The target is a phage N-6-adenine-methyltransferase from Lactobacillales.

Target sequence: MSLSYKAIMTSDNQDWETPQELFDNLNNEFDFELDAFASDKNAKCKHFFTERDDAFQQDWTKYKSIFINPPYTSKVQDEVLKKINDTISSNWMGVIVLLIPARTDTKRWHDYIFNKADDIRFIKGRLRFEVDGIPRGSSTFPSAVIVYDLRNKEEVAE

Starting minibinder sequence: SSEEYSEEEREELYNEALEIAAEALVDAIFNGKKMKPNYKKNTLNVDGKIVHFDEEGFYLILKLLEEKKAKKEAEEAAKQ

The predicted pose of the binder on its target:
């Protein structure tokens, strides 16, 4: 099953947390340095990668706290998780916070999230996603926040 | 086809996501991981890794864990 989004009119009057509100709450917790999948219109951090920058060609280890809200196509989700796995498997000592659809029945969730993430936060409420500053509205699949926290990594006890 | 979901459809998708998460958690427990619930915070601690839910989702995941654990135990017993 692939996640598919379409442009959504923003007139839905339900009690939902917007992507900006979610970001602000997470930023209060994690103090992000990098917004890895931004647009020039919607960058949420001082440092950010746009589509032209191509996050997959960048060195993520230069940043101590990384926010990732990528496009939700199957290919991009897979590439993001592989890049995260490479980053956390290095000697990097930071934190990555990923927003992703809760498609728990996929191989990527089993390979890269279950038993690897330090926190999984299931979001029951709706989120409005934006592409290039245009809201994507209320039709989004339920999401989860995934935390990979390497700031306090310790050697495995003998 | 629209990918817009009604509130009922979205709740069902959320519950299905939790059902699959419960299967993964049961598998982890049967592979020797320890799970400890925190009823005040609505979390599950699985060998130091935390899963957070809303209050309603937390009680759903606990119910699902109990059901799937019982099913898996019965399946193992039937193989003897």
């Amino acid at each position: 099953m692939s996640l598919s989004y379409k442009a959504i009119m923003t007139s839905d009057n339900q009690d939902w947390e917007t992507p900006q509100e979610l970001f602000d709450n997470l930023n209060n917790e994690f103090d992000f340095e990098l917004d890895a999948f931004a647009s020039d219109k919607n960058a949420k951090c001082k440092h950010f990668f746009t589509e032209r920058d191509d996050a997959f060609q960048q060195d993520w280890t230069k940043y101590k706290s990384i926010f990732i809200n990528p496009p939700y196509t199957s290919k991009v989700q897979d590439e993001v998780l592989k890049k995260i796995n490479d980053t956390i498997s290095s000697n990097w000592m930071g934190v990555i916070v990923l927003l992703i659809p809760a498609r728990t029945d996929t191989k990527r969730w089993h390979d890269y999230i279950f038993n690897k993430a330090d926190d999984i936060r299931f979001i029951k409420g709706r989120l409005r996603f934006e592409v290039d500053g245009i809201p994507r509205g209320s039709s989004t699949f339920p999401s989860a926040v995934i935390v990979y926290d390497l700031r306090n990594k310790e050697e495995v006890a003998e | 086809s629209s990918e817009e979901y009604s509130e009922e459809e979205r709740e069902e998708l959320y519950n299905e996501a939790l059902e699959i998460a419960a299967e993964a958690l049961v598998d982890a427990i049967f592979n020797g991981k320890k799970m400890k619930p925190n009823y005040k915070k609505n979390t599950l601690n699985v060998d130091g890794k935390i899963v957070h839910f809303d209050e309603e989702g937390f009680y759903l995941i606990l119910k699902l864990l109990e059901e799937k654990k019982a099913k898996k135990e019965a399946e193992e017993a039937a193989k003897q």

All structures and outcomes here are computed predictions, and none has been tested by experiment.

## Candidate 1

The binder edits are Tyr5→Phe, Ala17→Ser, Leu18→His and Glu56→Asp. In the starting design, the first parent, these residues respectively contact target Thr140 and Phe141, Thr104, Phe122, and Lys124. Predicted affinity goes down. No reliable bound arrangement emerges. More polar side chains at 17 and 18 may suit the interface poorly, but no edit can be singled out.

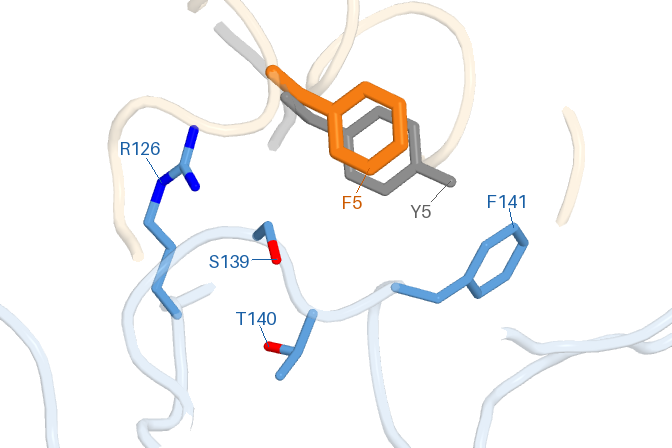
Tyr5→Phe, overlaid on the parent's pose near target Arg126, Thr140 and Phe141, with the old side chain gray, the new one orange and target residues blue. Throughout, dashed lines are the polar contacts of just the one model drawn; the text follows the consensus of the predictions, so the two can differ.

## Candidate 2

Ala17→Gln changes a first-helix residue whose backbone hydrogen-bonds to target Thr104. Placed in the parent, it seems highly unfavorable to predicted binding. The variant cannot be docked with confidence, perhaps because glutamine is hard to accommodate where the helix runs close to the target.

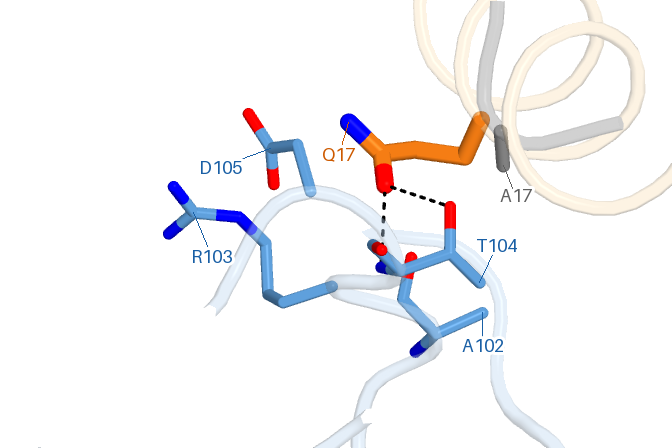
Ala17→Gln beside target Ala102, Arg103, Thr104 and Asp105.

## Candidate 3

Ser2→Glu and Glu3→Tyr alter the binder's N-terminal loop, where neither residue has a lasting target contact. Their predicted effect on binding, judged against the parent, is neutral, and they are not kept. Glu2 stays free and Tyr3 only grazes target Thr140, suggesting that this tip contributes little.

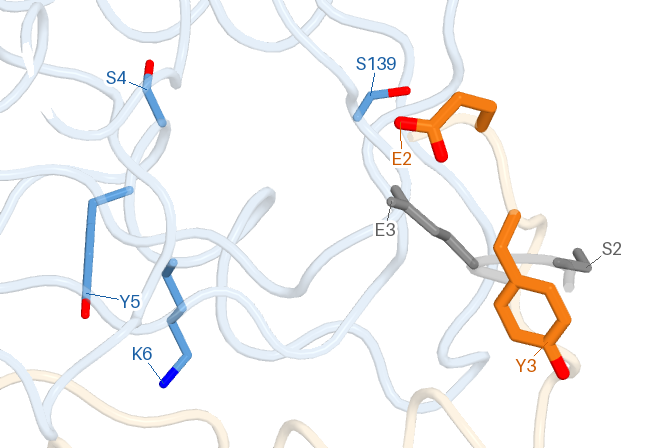
Glu3→Tyr and Ser2→Glu, with the target's Ser4, Tyr5, Lys6 and Ser139.

## Candidate 4

Ser2→Glu comes with Arg10→Ile, Tyr14→Ile and Ile20→Ser. Binder Arg10 hydrogen-bonds to the backbone of target Lys124 and Gly125, Tyr14 rests on target Ile123 and Lys124, and Ile20 meets target Thr104 and Asp105. What these edits do is sharply reduce predicted binding. The pose becomes uncertain, plausibly because three contacting side chains on one helix shrink at once.

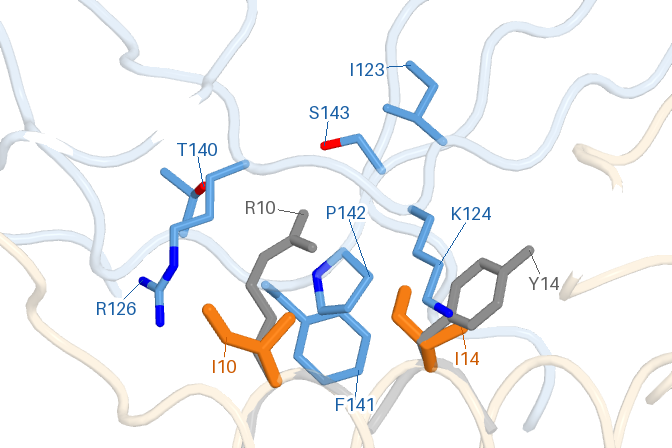
Arg10→Ile and Tyr14→Ile, overlaid on the parent's pose near target Ile123, Lys124, Arg126 and Pro142.

## Candidate 5

Tyr14→Ile alone replaces the ring lying against target Ile123 and Lys124. In this variant, the modelled interaction is greatly weakened, and no dependable pose remains. A short, branched side chain probably cannot cover the same surface. This edit could by itself account for the previous candidate's loss.

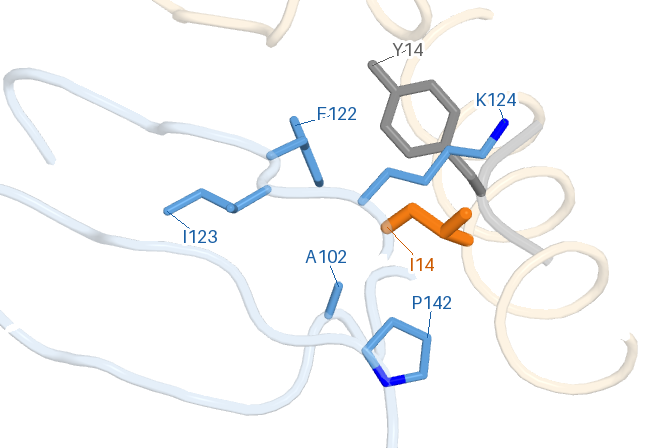
Tyr14→Ile among target Phe122, Ile123, Lys124 and Pro142.

## Candidate 6

Ile20→Gly and Ala21→Met change neighbors in the first helix. Ile20 touches target Thr104 and Asp105, while Ala21 faces target Phe114 and Phe122. Predicted affinity rises sharply, and this candidate becomes the parent.

Gly20 only brushes Thr104, while Met21 meets both phenylalanines and adds a backbone hydrogen bond to Thr104. Binder Ala17 also gains contact with target Ala102, and binder His52 with target Asp119. Removing bulk at 20 may let the helix settle closer, though the two edits are not separated here.

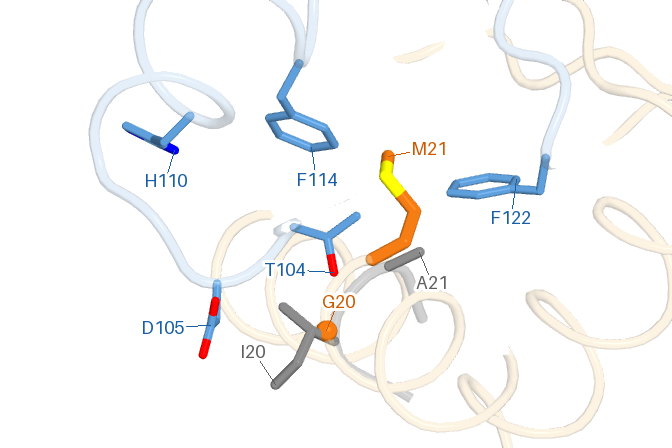
Ala21→Met and Ile20→Gly near target Thr104, Asp105, Phe114 and Phe122.

## Candidate 7

The edits are Glu4→Leu, Tyr14→Phe, Lys49→Glu and Phe53→Pro. Glu4 touches target Ser138, Tyr14 spans target Phe122 to Lys124, Lys49 forms a salt bridge with target Asp118, and Phe53 meets target Ile120 and Phe122. The set appears strongly unfavorable to predicted binding.

Without a trustworthy pose, the reasons are conjecture. Proline may distort the binder strand that pairs with the target, and Glu49 may repel Asp118.

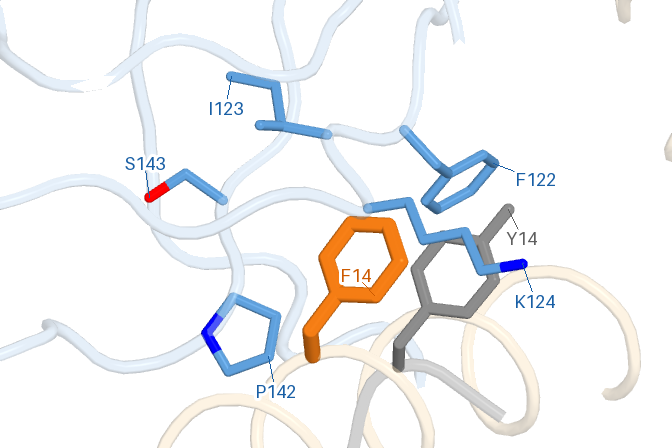
Tyr14→Phe, overlaid on the parent's pose beside target Phe122, Ile123, Lys124 and Pro142.

## Candidate 8

Tyr14→Phe removes the hydroxyl from the ring over target Phe122 to Lys124, and Val46→Tyr enlarges a strand residue with no consistent target contact. The predicted effect, relative to the parent, is a reduction in binding. Phe14 keeps the old contacts and adds target Pro142, while Tyr46 skims target Asn115. These contacts do not explain the decline.

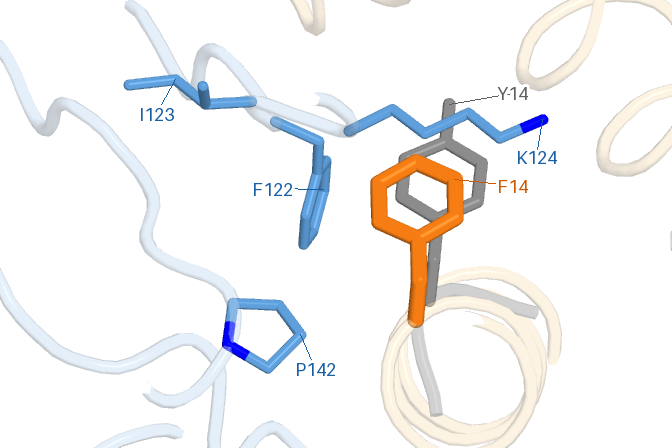
Tyr14→Phe with target Phe122, Ile123, Lys124 and Pro142.

## Candidate 9

Arg10→Phe replaces a residue that hydrogen-bonds to the backbone of target Lys124 and Gly125 and lies against target Arg126, Ser139 and Pro142. The edit boosts predicted binding and is carried forward.

Phe10 nestles among target Gly125, Arg126, Phe141 and Pro142, while binder Tyr5 loses its contact with Phe141. Aromatic packing, and one less positive charge beside Arg126, probably outweigh the lost hydrogen bonds.

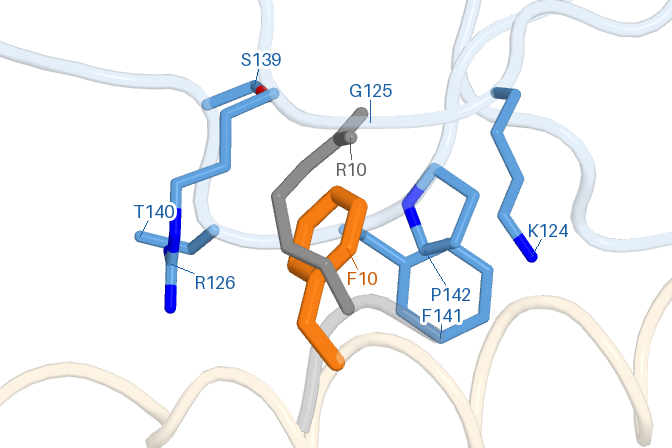
Arg10→Phe amid target Lys124 to Arg126 and Ser139 to Pro142.

## Candidate 10

Tyr14→Asp changes a residue now resting on target Lys124 and Pro142. In this variant, the computed interaction is much weaker, with no convincing bound pose. Despite the nearby lysine, a small acid seems a poor substitute for a broad ring.

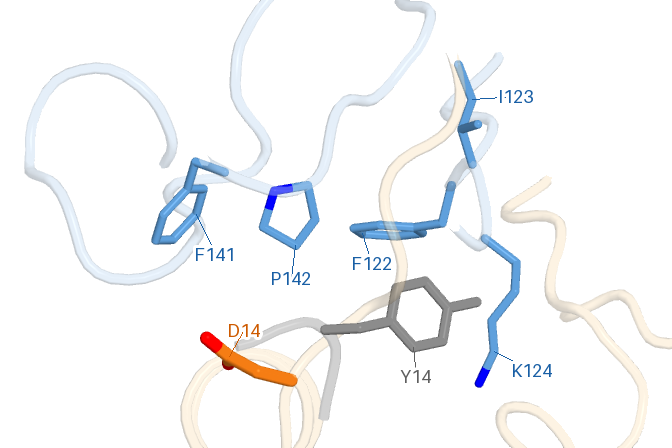
Tyr14→Asp, overlaid on the parent's pose near target Phe122, Lys124 and Pro142.

## Candidate 11

Glu4→Tyr alters a loop residue at the fringe of target Arg126, and Phe10→Ala removes the ring contacting target Gly125, Arg126, Phe141 and Pro142. Predicted affinity falls steeply. Ala10 retains only Arg126, and Tyr4 hardly reaches target Ser138. Lost packing at 10 is the likelier cause, although it is not isolated.

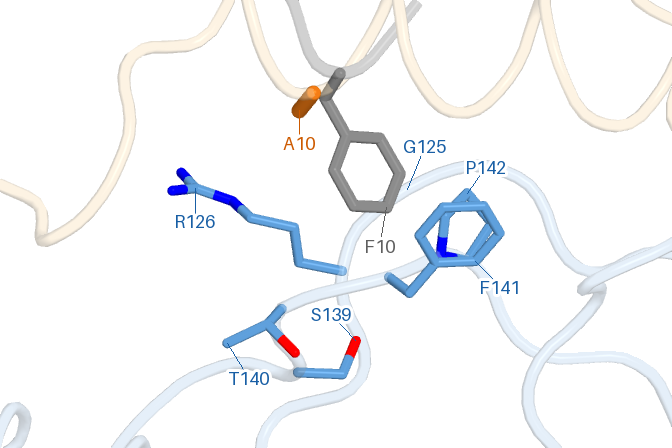
Phe10→Ala beside target Gly125, Arg126, Phe141 and Pro142.

## Candidate 12

The edits are Gly20→Asp, Ala24→Trp, Gly48→Asn and Phe53→Val. Gly20 lightly touches target Thr104 and Phe114, Ala24 meets Phe114, Gly48 has no steady partner, and Phe53 lies on target Phe122. Together they seem inconsequential for predicted binding, so the parent stays.

Asp20 hydrogen-bonds to Thr104, Trp24 does so to target Asn115, and Val53 still meets Phe122. However, binder Ala17, Lys49 and Val51 lose their respective hydrogen bond to target Thr104, salt bridge to Asp118 and packing against Ile120. Gains and losses may cancel.

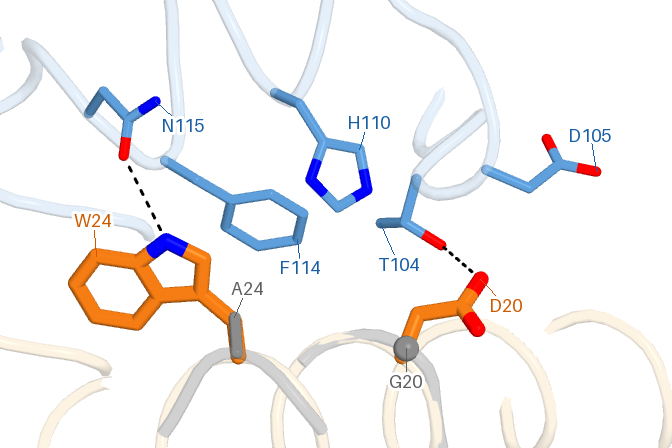
Gly20→Asp and Ala24→Trp near target Thr104, Phe114 and Asn115, with the parent overlaid on the new pose.

## Candidate 13

This candidate combines Tyr5→Arg, Leu13→Tyr, His52→Glu and Phe53→Tyr. Tyr5 contacts target Arg126 and Thr140, and Leu13 covers target Phe141 and Pro142. His52 lies along target Asp119 to Phe122, with Phe53 also on Phe122. The effect on predicted binding is a large reduction.

Arg5 loses its hold on the target, while both new tyrosines keep their predecessors' contacts. Glu52 retains backbone pairing and forms a salt bridge with target Arg121, but sits near Asp119. That repulsion, or the released loop, may contribute.

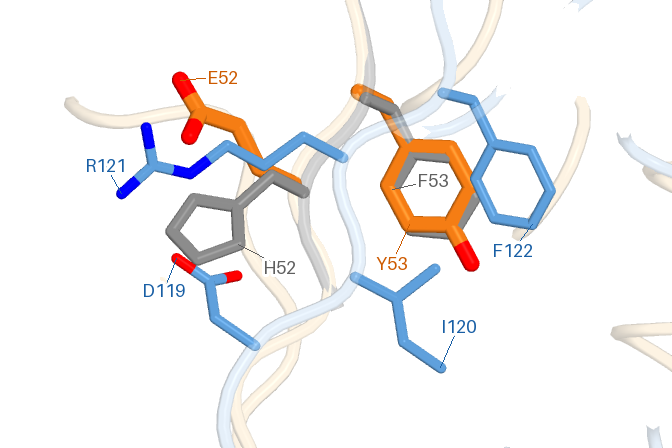
His52→Glu and Phe53→Tyr along target Asp119 to Phe122, with the parent overlaid on the new pose.

## Candidate 14

Tyr14→Ile replaces the ring on target Lys124 and Pro142, and His52→Lys replaces the one on target Asp119 and Arg121. The predicted interaction is severely weakened, and the binder's placement is unresolved. Ile14 is already costly alone in an earlier parent, so little can be inferred about Lys52.

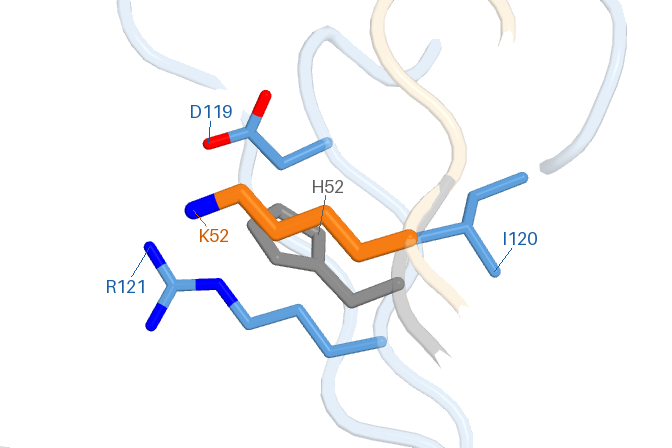
His52→Lys beside target Asp119, Ile120 and Arg121.

## Candidate 15

The edits are Met21→Ala, Ala28→Met, Lys49→Leu and Lys63→Glu. Met21 contacts target Phe114 and Phe122, and Lys49 pairs with target Asp118 while lying near target Lys153. Ala28 and Lys63 make no stable contact. These edits raise predicted binding, and all four enter the parent.

Leu49 lies along target Ala117 to Ile120, possibly gaining more from packing and relief of repulsion than it loses with the salt bridge. Met28 grazes Phe114, and Glu63 stays clear. Ala21 keeps both phenylalanine contacts and makes a backbone hydrogen bond to target Thr104, suggesting that methionine is dispensable there.

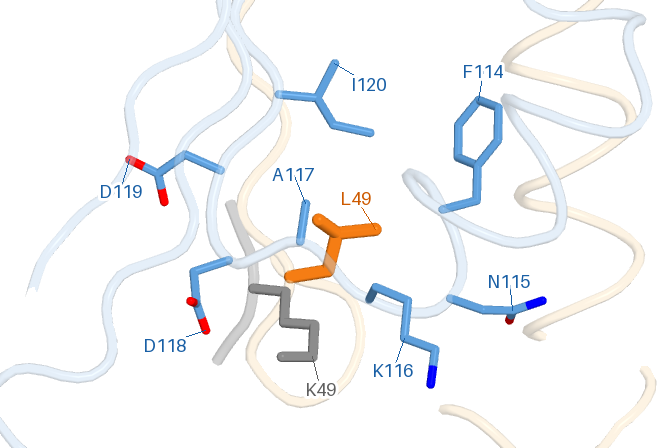
Lys49→Leu alongside target Phe114 to Ile120.

## Candidate 16

Asp54→Ala trims a binder loop residue that leans on target Lys124. Predicted affinity is essentially flat, and the edit is not retained. Ala54 makes only faint contact with target Phe122 and Lys124, so the aspartate probably adds little.

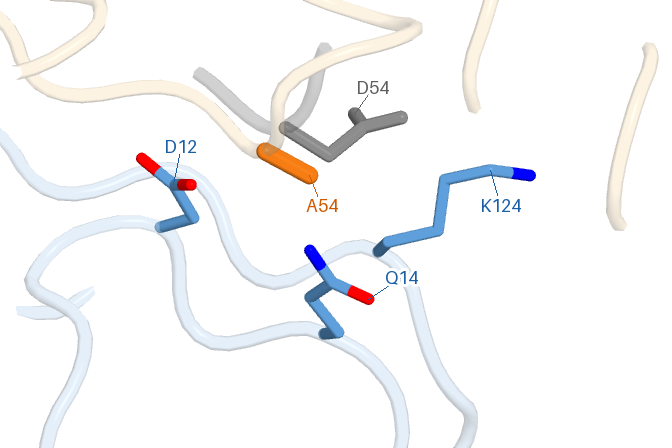
Asp54→Ala with target Asp12, Gln14 and Lys124.

## Candidate 17

The edits are Glu4→Trp, Gly20→His, Ala24→Val and Leu49→Tyr. Glu4 brushes target Gly137 and Ser138, Gly20 brushes target Thr104, Ala24 meets target Phe114, and Leu49 spans target Ala117 to Ile120. In the parent, this set looks very unfavorable to predicted binding.

Trp4 and His20 make fuller contacts, Val24 stays on Phe114, and Tyr49 shifts toward it. Meanwhile, binder Ala17 loses target Ala102, and binder Ala21 loses its hydrogen bond to Thr104. The added bulk may unseat the helix.

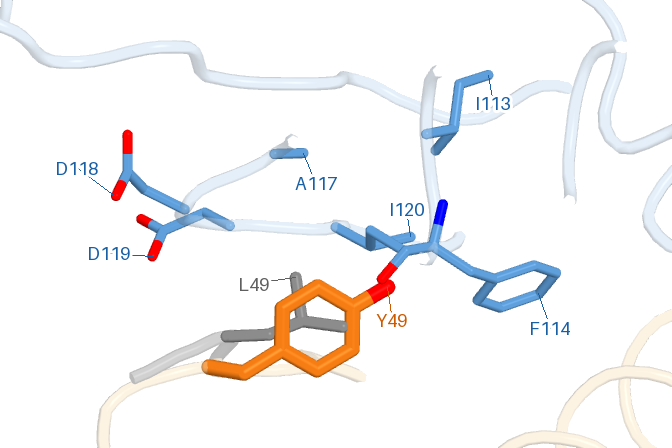
Leu49→Tyr near target Phe114 and Ala117 to Ile120.

## Candidate 18

Here the edits are Phe10→His, Ala17→His, Leu18→Met and Glu56→His. Phe10 sits among target Gly125, Arg126, Phe141 and Pro142. Ala17 meets target Ala102 and Thr104, Leu18 meets target Phe122, and Glu56 skims target Lys124. Judged against the parent, the predicted effect is reduced binding.

His10 keeps only Arg126 and Pro142, while the other three hold or extend their contacts. Poorer packing at 10 is a plausible cause, though crowding at 17 could also matter.

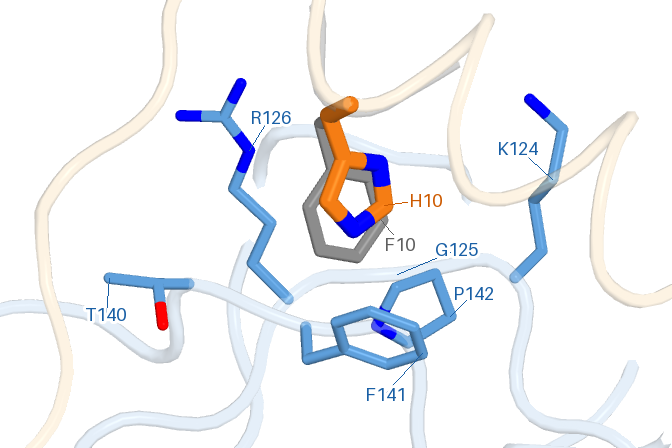
Phe10→His among target Gly125, Arg126, Phe141 and Pro142.

## What this target favors

Candidate 15 ranks best overall, with a confidently modelled interface and predicted binding far above the start. It differs from the start by Arg10→Phe, Ile20→Gly, Ala28→Met, Lys49→Leu and Lys63→Glu.

Final sequence: SSEEYSEEEFEELYNEALEGAAEALVDMIFNGKKMKPNYKKNTLNVDGLIVHFDEEGFYLILELLEEKKAKKEAEEAAKQ

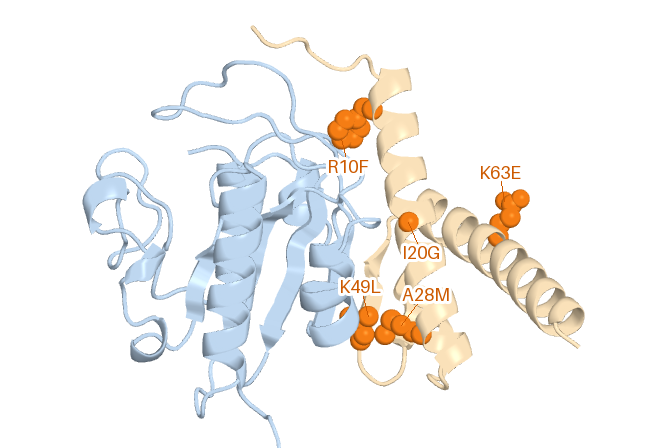
The final complex, with the target pale blue, the binder pale orange and side chains that differ from the start as orange spheres.

The predictions favor a binder strand whose residues 50 and 52 pair through their backbones with target Asp118, Ile120 and Phe122. Binder Leu18, Val51 and Phe53 provide hydrophobic cover for Phe122, and the best design has leucine at 49, though that edit is never tested alone.

On the binder's first helix, they favor phenylalanine at 10 between the target loops bearing Arg126 and Phe141, with Leu13 and Tyr14 alongside. Small residues at 17, 20, 21 and 24 appear to suit the surface around target Thr104 and Phe114, although one combination tolerates Asp20 and Trp24. Binder positions 2, 3 and 54 look permissive.

The clearest predicted liabilities are isoleucine or aspartate at 14 and glutamine at 17. Grouped edits also argue, less firmly, against alanine or histidine at 10, proline in the pairing strand, and enlarging 20, 24 and 49 together.